# Side-chain replacements in a minibinder designed against PduO

A lysine stood out from the small alanine and valine side chains of a helical surface on the target, the PduO protein from Pseudomonadota. The starting design, a 76-residue minibinder, laid a β-sheet across this surface. All structures and outcomes described here were predicted computationally, and none was tested by experiment.

Target sequence: MPQPVDTLTLEDARVLLAAAEAKAEVLGTPYNIAVVDSGGNLLLFARMDGAWLGSIDIAIHKAFTARAFDMPTDELAKMAQPGKPLFGIQDTNHDRIVVFGGGAPVKAGETVLGAIGASGGTVQQDIEVVEAALRAFEDA

Starting binder sequence: SFVRLRDTDIDADDVARAKFAVVDAGSRRVIVLDRTDDEGRTETLVFVEPRDGSGNSPADRTLARLRELVAAVRAR

Folding the sequences together gives this model.
């Protein structure tokens, strides 16, 4: 018997992305922001004016990574440093694995519905942008 | 740290010292506001406009209050 899979809708992704954009504006730094569905497929993306070209790919792959391993990318990063058990994980999945913060799963209770990734500032700022989006989703 | 906007008091001093942004999420609006307390700590407040915009919910009243405070600060 197949199992149903819950996923983010486009309306959900709009709330997540709007909150991330608003936080990026508050921080004063332009961002690339990506939301993926439960299959890890791109659902919505925005590049704020002035955001770095190289961070487009990074934002998308932070979201993919967070869904692929169902954890924040800064958590994965701790296991992927030289000498750690998952060092080299970034050489898998056709170079789509990002091993630094700024990606996180989007959940309802224990169910992972998709993920969000943000890139444009320091890693700590990227994490804050993603956290604002998660908070908006929880409150919506 | 994050605090729900509808569960907190915001006054004109908060808005005058805060950085905030409003972004449309389709038919809904999202507000993010960073305020700094007297000890220099920053709190991020997040508000999502409810789907049912009756105009009488606590969230609708909070949004209306934020608009008034922003207008008052910008008129200086």
């Amino acid at each position: 018997m197949p199992q149903p899979v819950d996923t983010l809708t486009l309306e959900d992704a709009r709330v997540l992305l709007a909150a991330a954009e608003a936080k990026a504006e508050v921080l004063g730094t332009p961002y690339n922001i990506a939301v993926v569905d439960s299959g890890g497929n791109l659902l919505l993306f925005a590049r704020m004016d002035g955001a770095w070209l190289g961070s487009i790919d990074i934002a998308i792959h932070k979201a993919f990574t967070a869904r692929a391993f169902d954890m924040p990318t800064d958590e994965l990063a701790k296991m992927a440093q030289p000498g750690k058990p998952l060092f080299g994980i970034q050489d898998t999945n056709h170079d789509r694995i990002v091993v630094f913060g700024g990606g996180a799963p989007v959940k309802a209770g224990e169910t992972v519905l998709g993920a969000i990734g943000a890139s444009g500032g320091t890693v700590q700022q990227d994490i804050e942008v993603v956290e604002a989006a998660l908070r908006a989703f929880e409150d919506a | 740290s994050f605090v729900r906007l509808r569960d907190t008091d915001i006054d004109a001093d908060d808005v005058a010292r805060a950085k905030f942004a409003v972004v449309d999420a389709g038919s809904r609006r999202v507000i993010v506001l960073d305020r700094t307390d007297d000890e220099g700590r920053t709190e991020t407040l997040v508000f999502v406009e409810p789907r049912d915009g009756s105009g009488n919910s606590p969230a609708d009243r909070t949004l209306a209050r934020l608009r008034e405070l922003v207008a008052a600060v910008r008129a200086r």

The lysine, target K23, formed a salt bridge with binder D34 and a hydrogen bond with binder T44. Binder A21, V23, A25, V30 and V32 covered the target from R14 to E25, while binder F2, V46 and V48 lay against a second helical stretch around A136. Binder R4 and R51 paired with target D139 and E11, respectively.

## 1. V32Y

With V32Y in strand 4, the design ranked far lower than the start. Valine had packed against target A22 and K23, whereas the tyrosine variant could not be placed reliably on the target. The ring was probably too large for the space between sheet and helix.

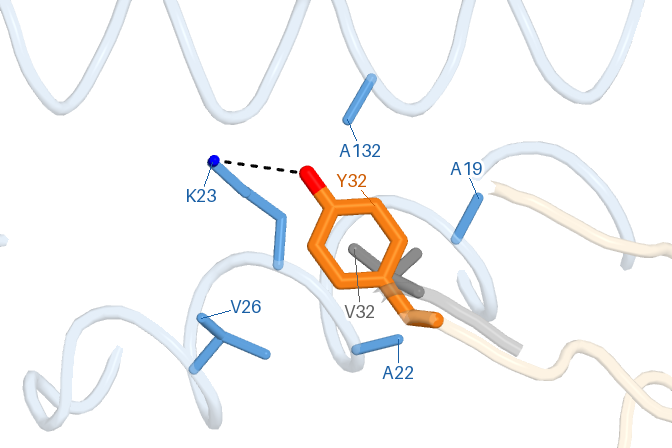
V32Y is shown with the old side chain in gray, the new one in orange, and target residues including A22, K23 and V26 in blue. Each close-up shows one of several predicted models, with close polar atoms joined by dashes; only those that persist from model to model count as bonds in the text.

## 2. V23N, D24L, T44Y and V46W

Combining V23N, D24L, T44Y and V46W greatly reduced predicted binding. Binder V23 had covered target A18, E21 and A22, and D24 had grazed target A18. In strand 5, T44 had hydrogen-bonded to target K23, and V46 had rested on target R135 and A136. No dependable pose emerged. Two new aromatic rings may have crowded the interface, but no replacement could be singled out.

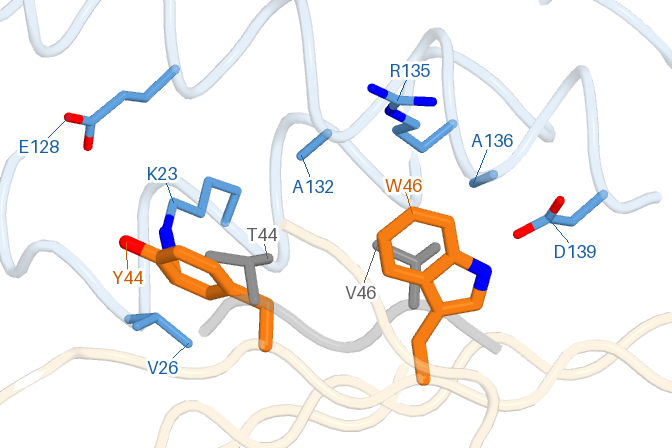
V46W and T44Y are shown with target residues including K23, R135 and A136.

## 3. R4K, R6H, D24L and R28S

The design carrying R4K, R6H, D24L and R28S was a much poorer predicted binder. Binder R4 had formed a salt bridge with target D139, although it lay near the like charge of target R135. The other three residues had made only glancing contacts. The new complex was too uncertain to reveal which change mattered.

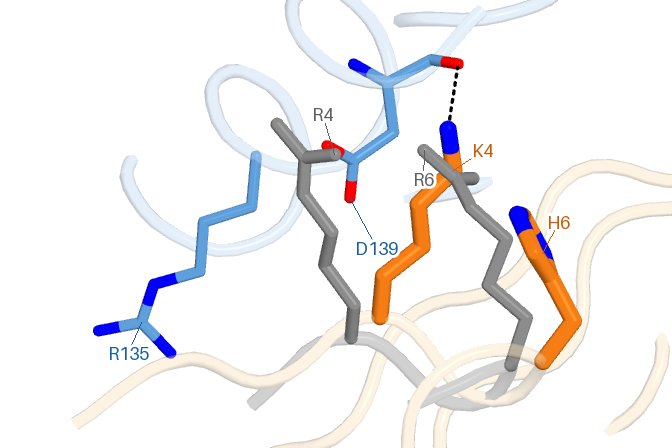
R4K and R6H are shown beside target R135 and D139.

## 4. A21R

A21R, in strand 3, ranked far lower. Alanine had sat against target A22 and E25. Arginine could in principle pair with that glutamate, but no reliable binding arrangement was found, suggesting that the position lacked room for a long side chain.

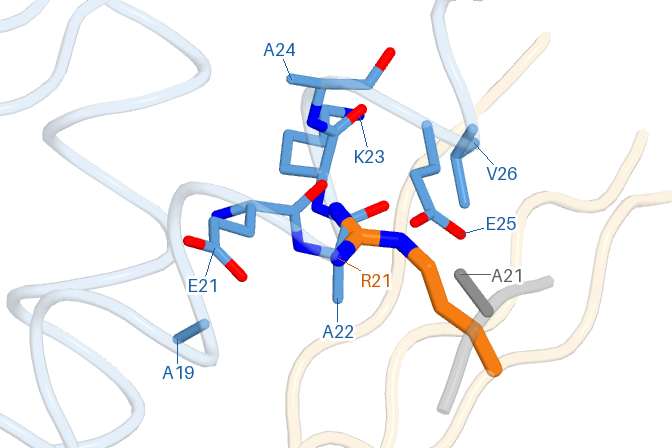
A21R is overlaid on the earlier pose, near target A22 and E25.

## 5. D34H

Predicted binding was sharply reduced by D34H in strand 4. Histidine still packed against target V26, but a hydrogen bond replaced the salt bridge to target K23. Elsewhere, binder F2 lost its packing on target E131, A132 and R135, while binder S27 gained hydrogen bonds to target E11. Loss of the charge pair was a plausible cause.

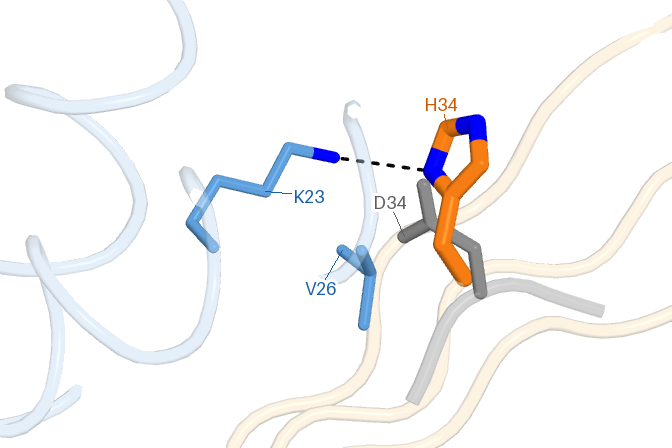
D34H is shown with target K23 and V26.

## 6. R4A, R28F, V32I and R51G

With R4A, R28F, V32I and R51G, the design was predicted to bind much more weakly. The set removed the arginines paired with target D139 and E11, enlarged the side chain over target A22 and K23, and put a ring at the lightly engaged position 28. No credible pose remained, possibly owing to the lost salt bridges, crowding or both.

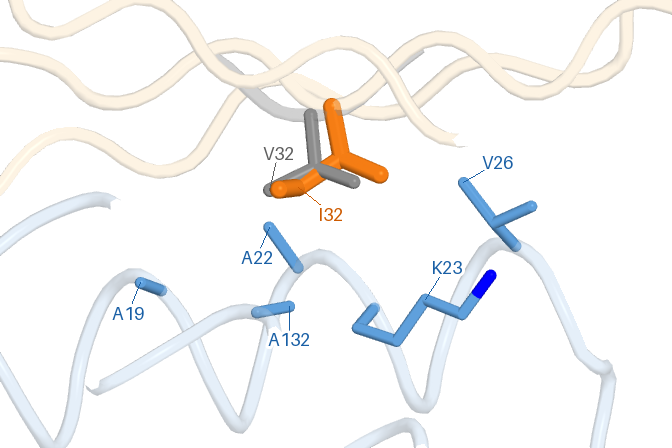
V32I is shown among target residues including A19, A22 and K23.

## 7. A18L

A18L improved predicted binding and replaced the start as the best design so far. Neither alanine nor leucine at this strand 3 position made steady contact with the target. Binder R28 gained packing on target V15, and binder T44 gained a backbone hydrogen bond to target R135, while binder F2 lost its packing. The effect was presumably indirect, perhaps through the seating of the sheet.

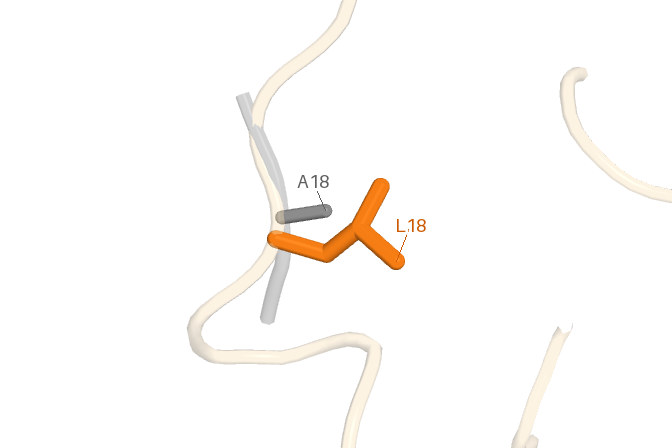
A18L is shown with no target residue near enough to draw.

## 8. S1Q, F20Y, V32L and V46A

Adding S1Q, F20Y, V32L and V46A gave a design that ranked lower. Binder positions 1 and 20 had little target contact before or after. L32 extended its predecessor's packing to target V26, but A46 kept only target A136, losing A132 and R135. Binder K19 and V48 gained contacts, while binder R28 left target V15. Thinner packing at position 46 may have outweighed the gains, although it was not tested alone.

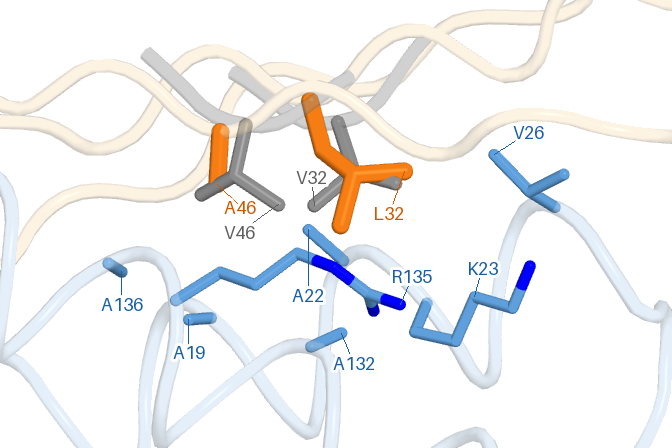
V32L and V46A are shown with target residues including K23, V26 and A136.

## 9. L18A, V23A, S27D and T44S

L18A, V23A, S27D and T44S together produced a poorer predicted binder. Binder A23 retained target A18 but no longer reached E21 or A22. Binder D27 lost serine's hydrogen bond to target E11, and S44 kept the bond to target K23 but lost the backbone bond to target R135. New contacts from binder R6 and V48 to target D139 apparently did not compensate. The set also undid A18L, leaving several possible causes.

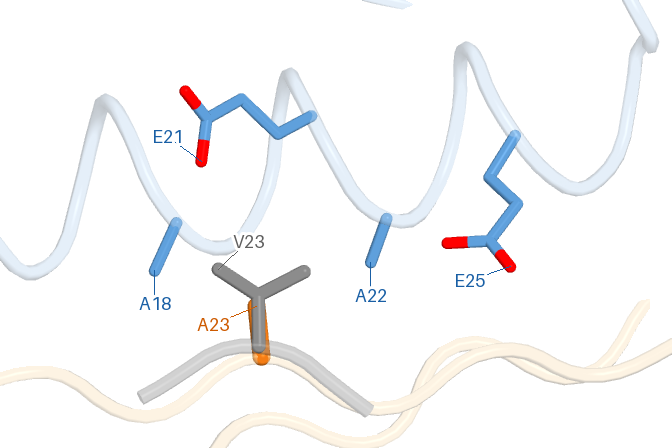
V23A is shown with target A18, E21, A22 and E25.

## 10. R74E

The R74E design was predicted to bind more tightly, and the replacement was carried forward with A18L. Position 74, in the binder's helix, had no lasting target contact with either charge. Binder K19 gained packing on target V26 and a hydrogen bond to its backbone, but the contacts did not explain how the replacement brought this about.

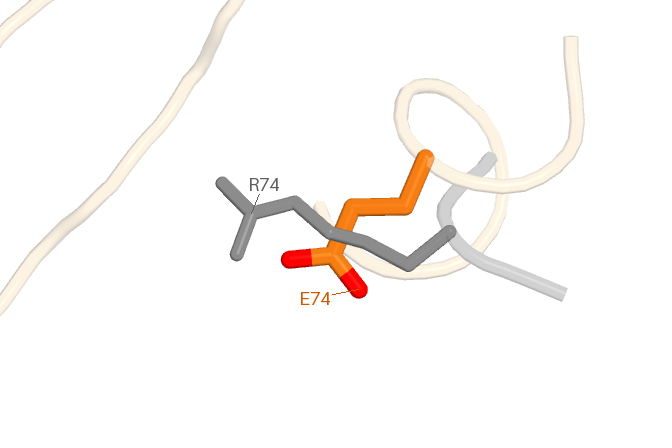
R74E is shown with the old binder overlaid on the new pose and no target residue nearby.

## 11. D9V, V23R, S27P and R41E

With D9V, V23R, S27P and R41E, the design ranked higher and became the best design so far. Binder R23 preserved valine's packing on target A18, E21 and A22 and added salt bridges to target E21 and E25. Arginine suits such a site because its aliphatic stem can cover alanines while its charged tip reaches glutamates.

Binder P27 brushed target E11, positions 9 and 41 stayed off the interface, and binder V32 gained packing on target A19. V23R offered the most direct explanation, but its share of the gain was not isolated. All four replacements were kept.

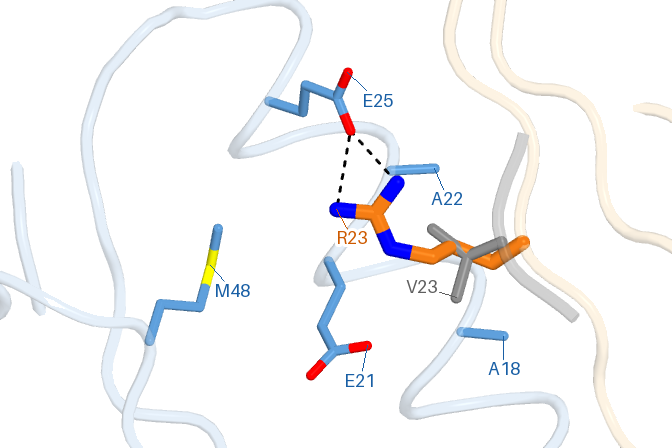
V23R is shown with target A18, E21, A22, E25 and M48.

## 12. D24T, R28N, V46L and F47Y

Predicted binding was greatly reduced by D24T, R28N, V46L and F47Y. Binder R28 had by now formed a salt bridge with target E11, and V46 had fitted against target A132, R135 and A136. Binder D24 and F47 had only skimmed the target. Lost charge pairing and a poorer fit at position 46 were both possible, but there was no trustworthy pose to distinguish them.

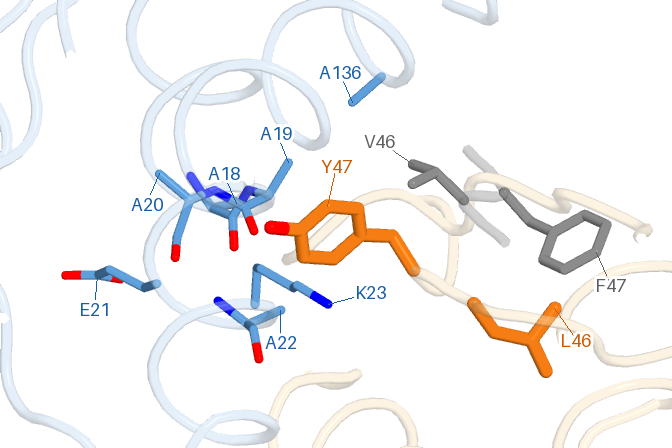
F47Y and V46L are overlaid on the earlier pose, with target residues including A19, K23 and A136.

## 13. D34Y

The D34Y design was predicted to bind worse. Tyrosine packed on target V26 and L27 but gave up the salt bridge to target K23, and binder V32 lost target A19. Together with D34H, this suggested that a negative charge was worth more here than a ring.

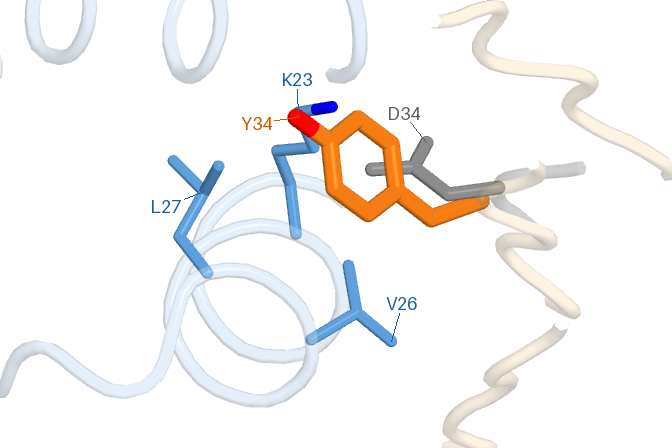
D34Y is shown with target K23, V26 and L27.

## 14. R28G

R28G, in strand 4, ranked lower. Glycine removed the salt bridge to target E11, and binder A25 stopped packing on target R14. The arginine probably secured this end of the interface, although glycine's flexibility could also have loosened the strand.

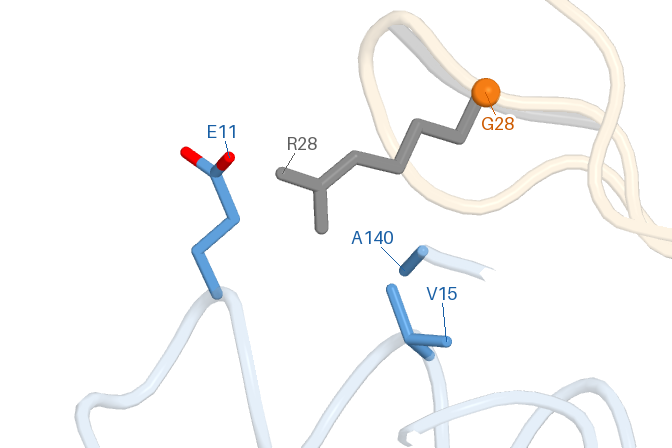
R28G is shown with target E11, V15 and A140.

## 15. R23K

R23K left predicted binding essentially unchanged, and arginine was retained. The binder's new lysine still packed on target A18, E21 and A22 and paired with target E25, losing the salt bridge to E21. Binder P27 gained packing on target E11. A long, positive side chain with one salt bridge therefore appeared sufficient.

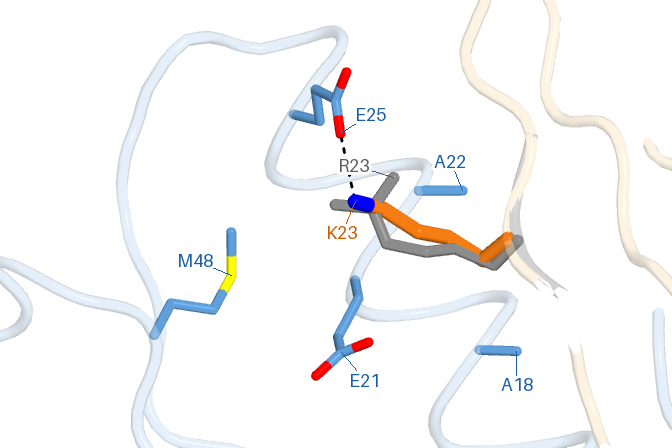
R23K is shown with target A18, E21, A22, E25 and M48.

## 16. A25V, D34I, F47A and V48L

A much poorer predicted binder resulted from A25V, D34I, F47A and V48L. It adopted a different pose, in which positions 25, 34 and 47 had no steady target contact and L48 only grazed target A22. The salt bridge to target K23 disappeared, as did the hold of position 25 on target R14 and V15 and of position 48 on target A136, D139 and A140. The shift could not be traced to one replacement.

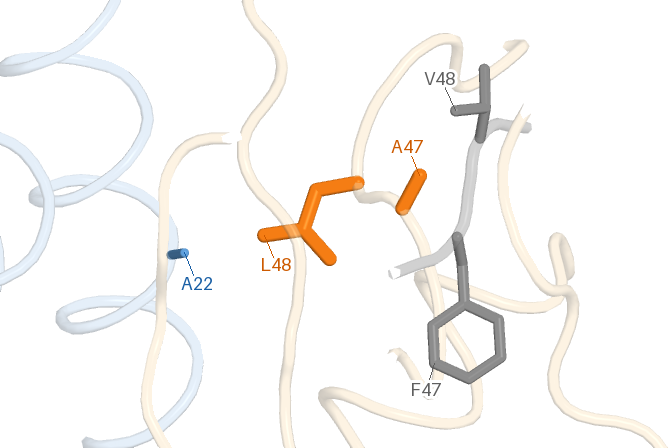
V48L and F47A are shown with target A22, with the old binder overlaid on the new pose.

## 17. F20M, A21F, R23M and V32W

The combination of F20M, A21F, R23M and V32W ranked far lower. Binder F20 had scarcely met the target, but A21 and V32 had both packed on target A22, and R23 had paired with target E21 and E25. The variant's placement was uncertain. Crowding by the new rings would fit the A21R and V32Y results, and the lost charge may have contributed.

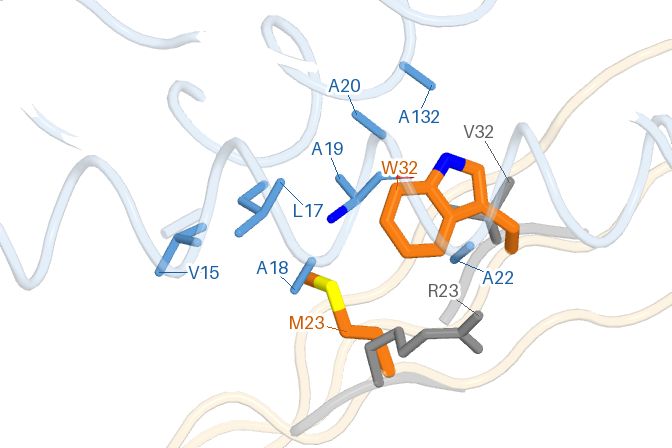
V32W and R23M are overlaid on the earlier pose, with target residues including A18, A19 and A22.

## 18. D24S

With D24S in strand 3, the design was predicted to bind much more weakly. Both aspartate and serine made only marginal contact with target A18. Binder T44 lost packing on target K23, while binder R23 and V48 gained packing on target E25 and V15, respectively. These small changes did not explain so large a drop. Aspartate may instead have supported the binder's own fold.

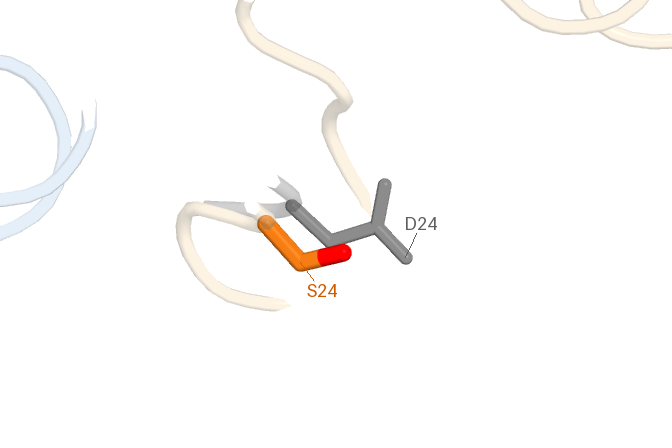
D24S is shown with no target residue close enough to include.

## 19. T44D

T44D, in strand 5, reduced predicted binding. Aspartate exchanged threonine's hydrogen bond and packing with target K23 for a salt bridge, and kept the backbone hydrogen bond to target R135. It also lay near the negative charge of target E128, and binder V32 lost target A19. Repulsion and lost packing probably outweighed the new charge pair.

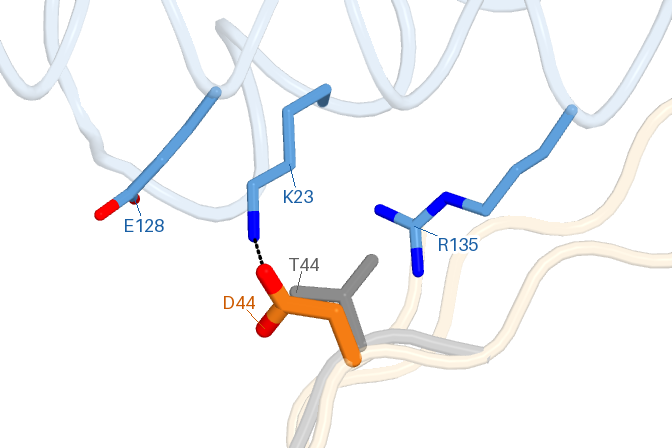
T44D is shown with target K23, E128 and R135.

## The best design and what the predictions favored

Design 11 was the best overall, ranking far higher than the start and having a confidently predicted interface. It carried D9V, A18L, V23R, S27P, R41E and R74E.

Final binder sequence: SFVRLRDTVIDADDVARLKFAVRDAGPRRVIVLDRTDDEGETETLVFVEPRDGSGNSPADRTLARLRELVAAVEAR

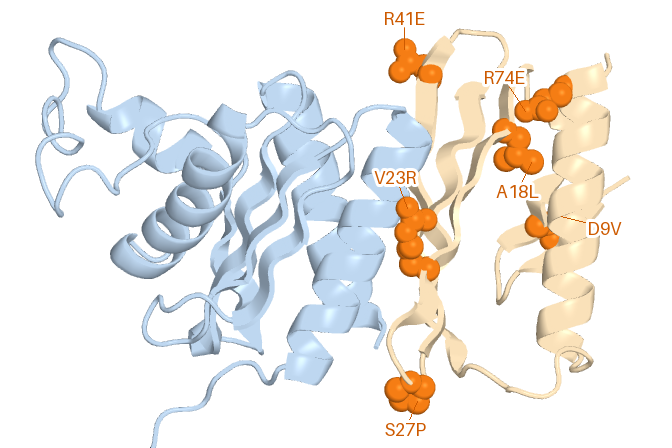
The final complex is shown with the target in pale blue, the binder in pale orange, and side chains that differ from the start as orange spheres.

The predictions favored a sheet with compact, nonpolar side chains facing the target's alanine-rich helices. Binder A21, A25, V30, V32, V46 and V48 supplied this packing, supported by backbone hydrogen bonds from T44 and V48 to target R135 and D139. Bulky replacements at binder position 21 or 32 were strongly disfavored even alone. Both larger and smaller side chains at position 46 appeared in lower-ranking designs, though always with other replacements.

Around this core, the predictions favored complementary charges: arginine or lysine at binder position 23 near target E21 and E25, arginine at position 28 for target E11, and aspartate at position 34 for target K23, assisted by a neutral threonine at position 44. Binder R6 also paired with target D139, and binder K19 hydrogen-bonded to the backbone of target V26. Away from the main contacts, binder L18 and E74 each improved predicted binding, and every design that replaced D24 ranked far lower.

By these predictions, the changes to avoid were crowding the flat core, removing the charged partners of target K23 and E11, placing an acid near target E128, and replacing binder D24.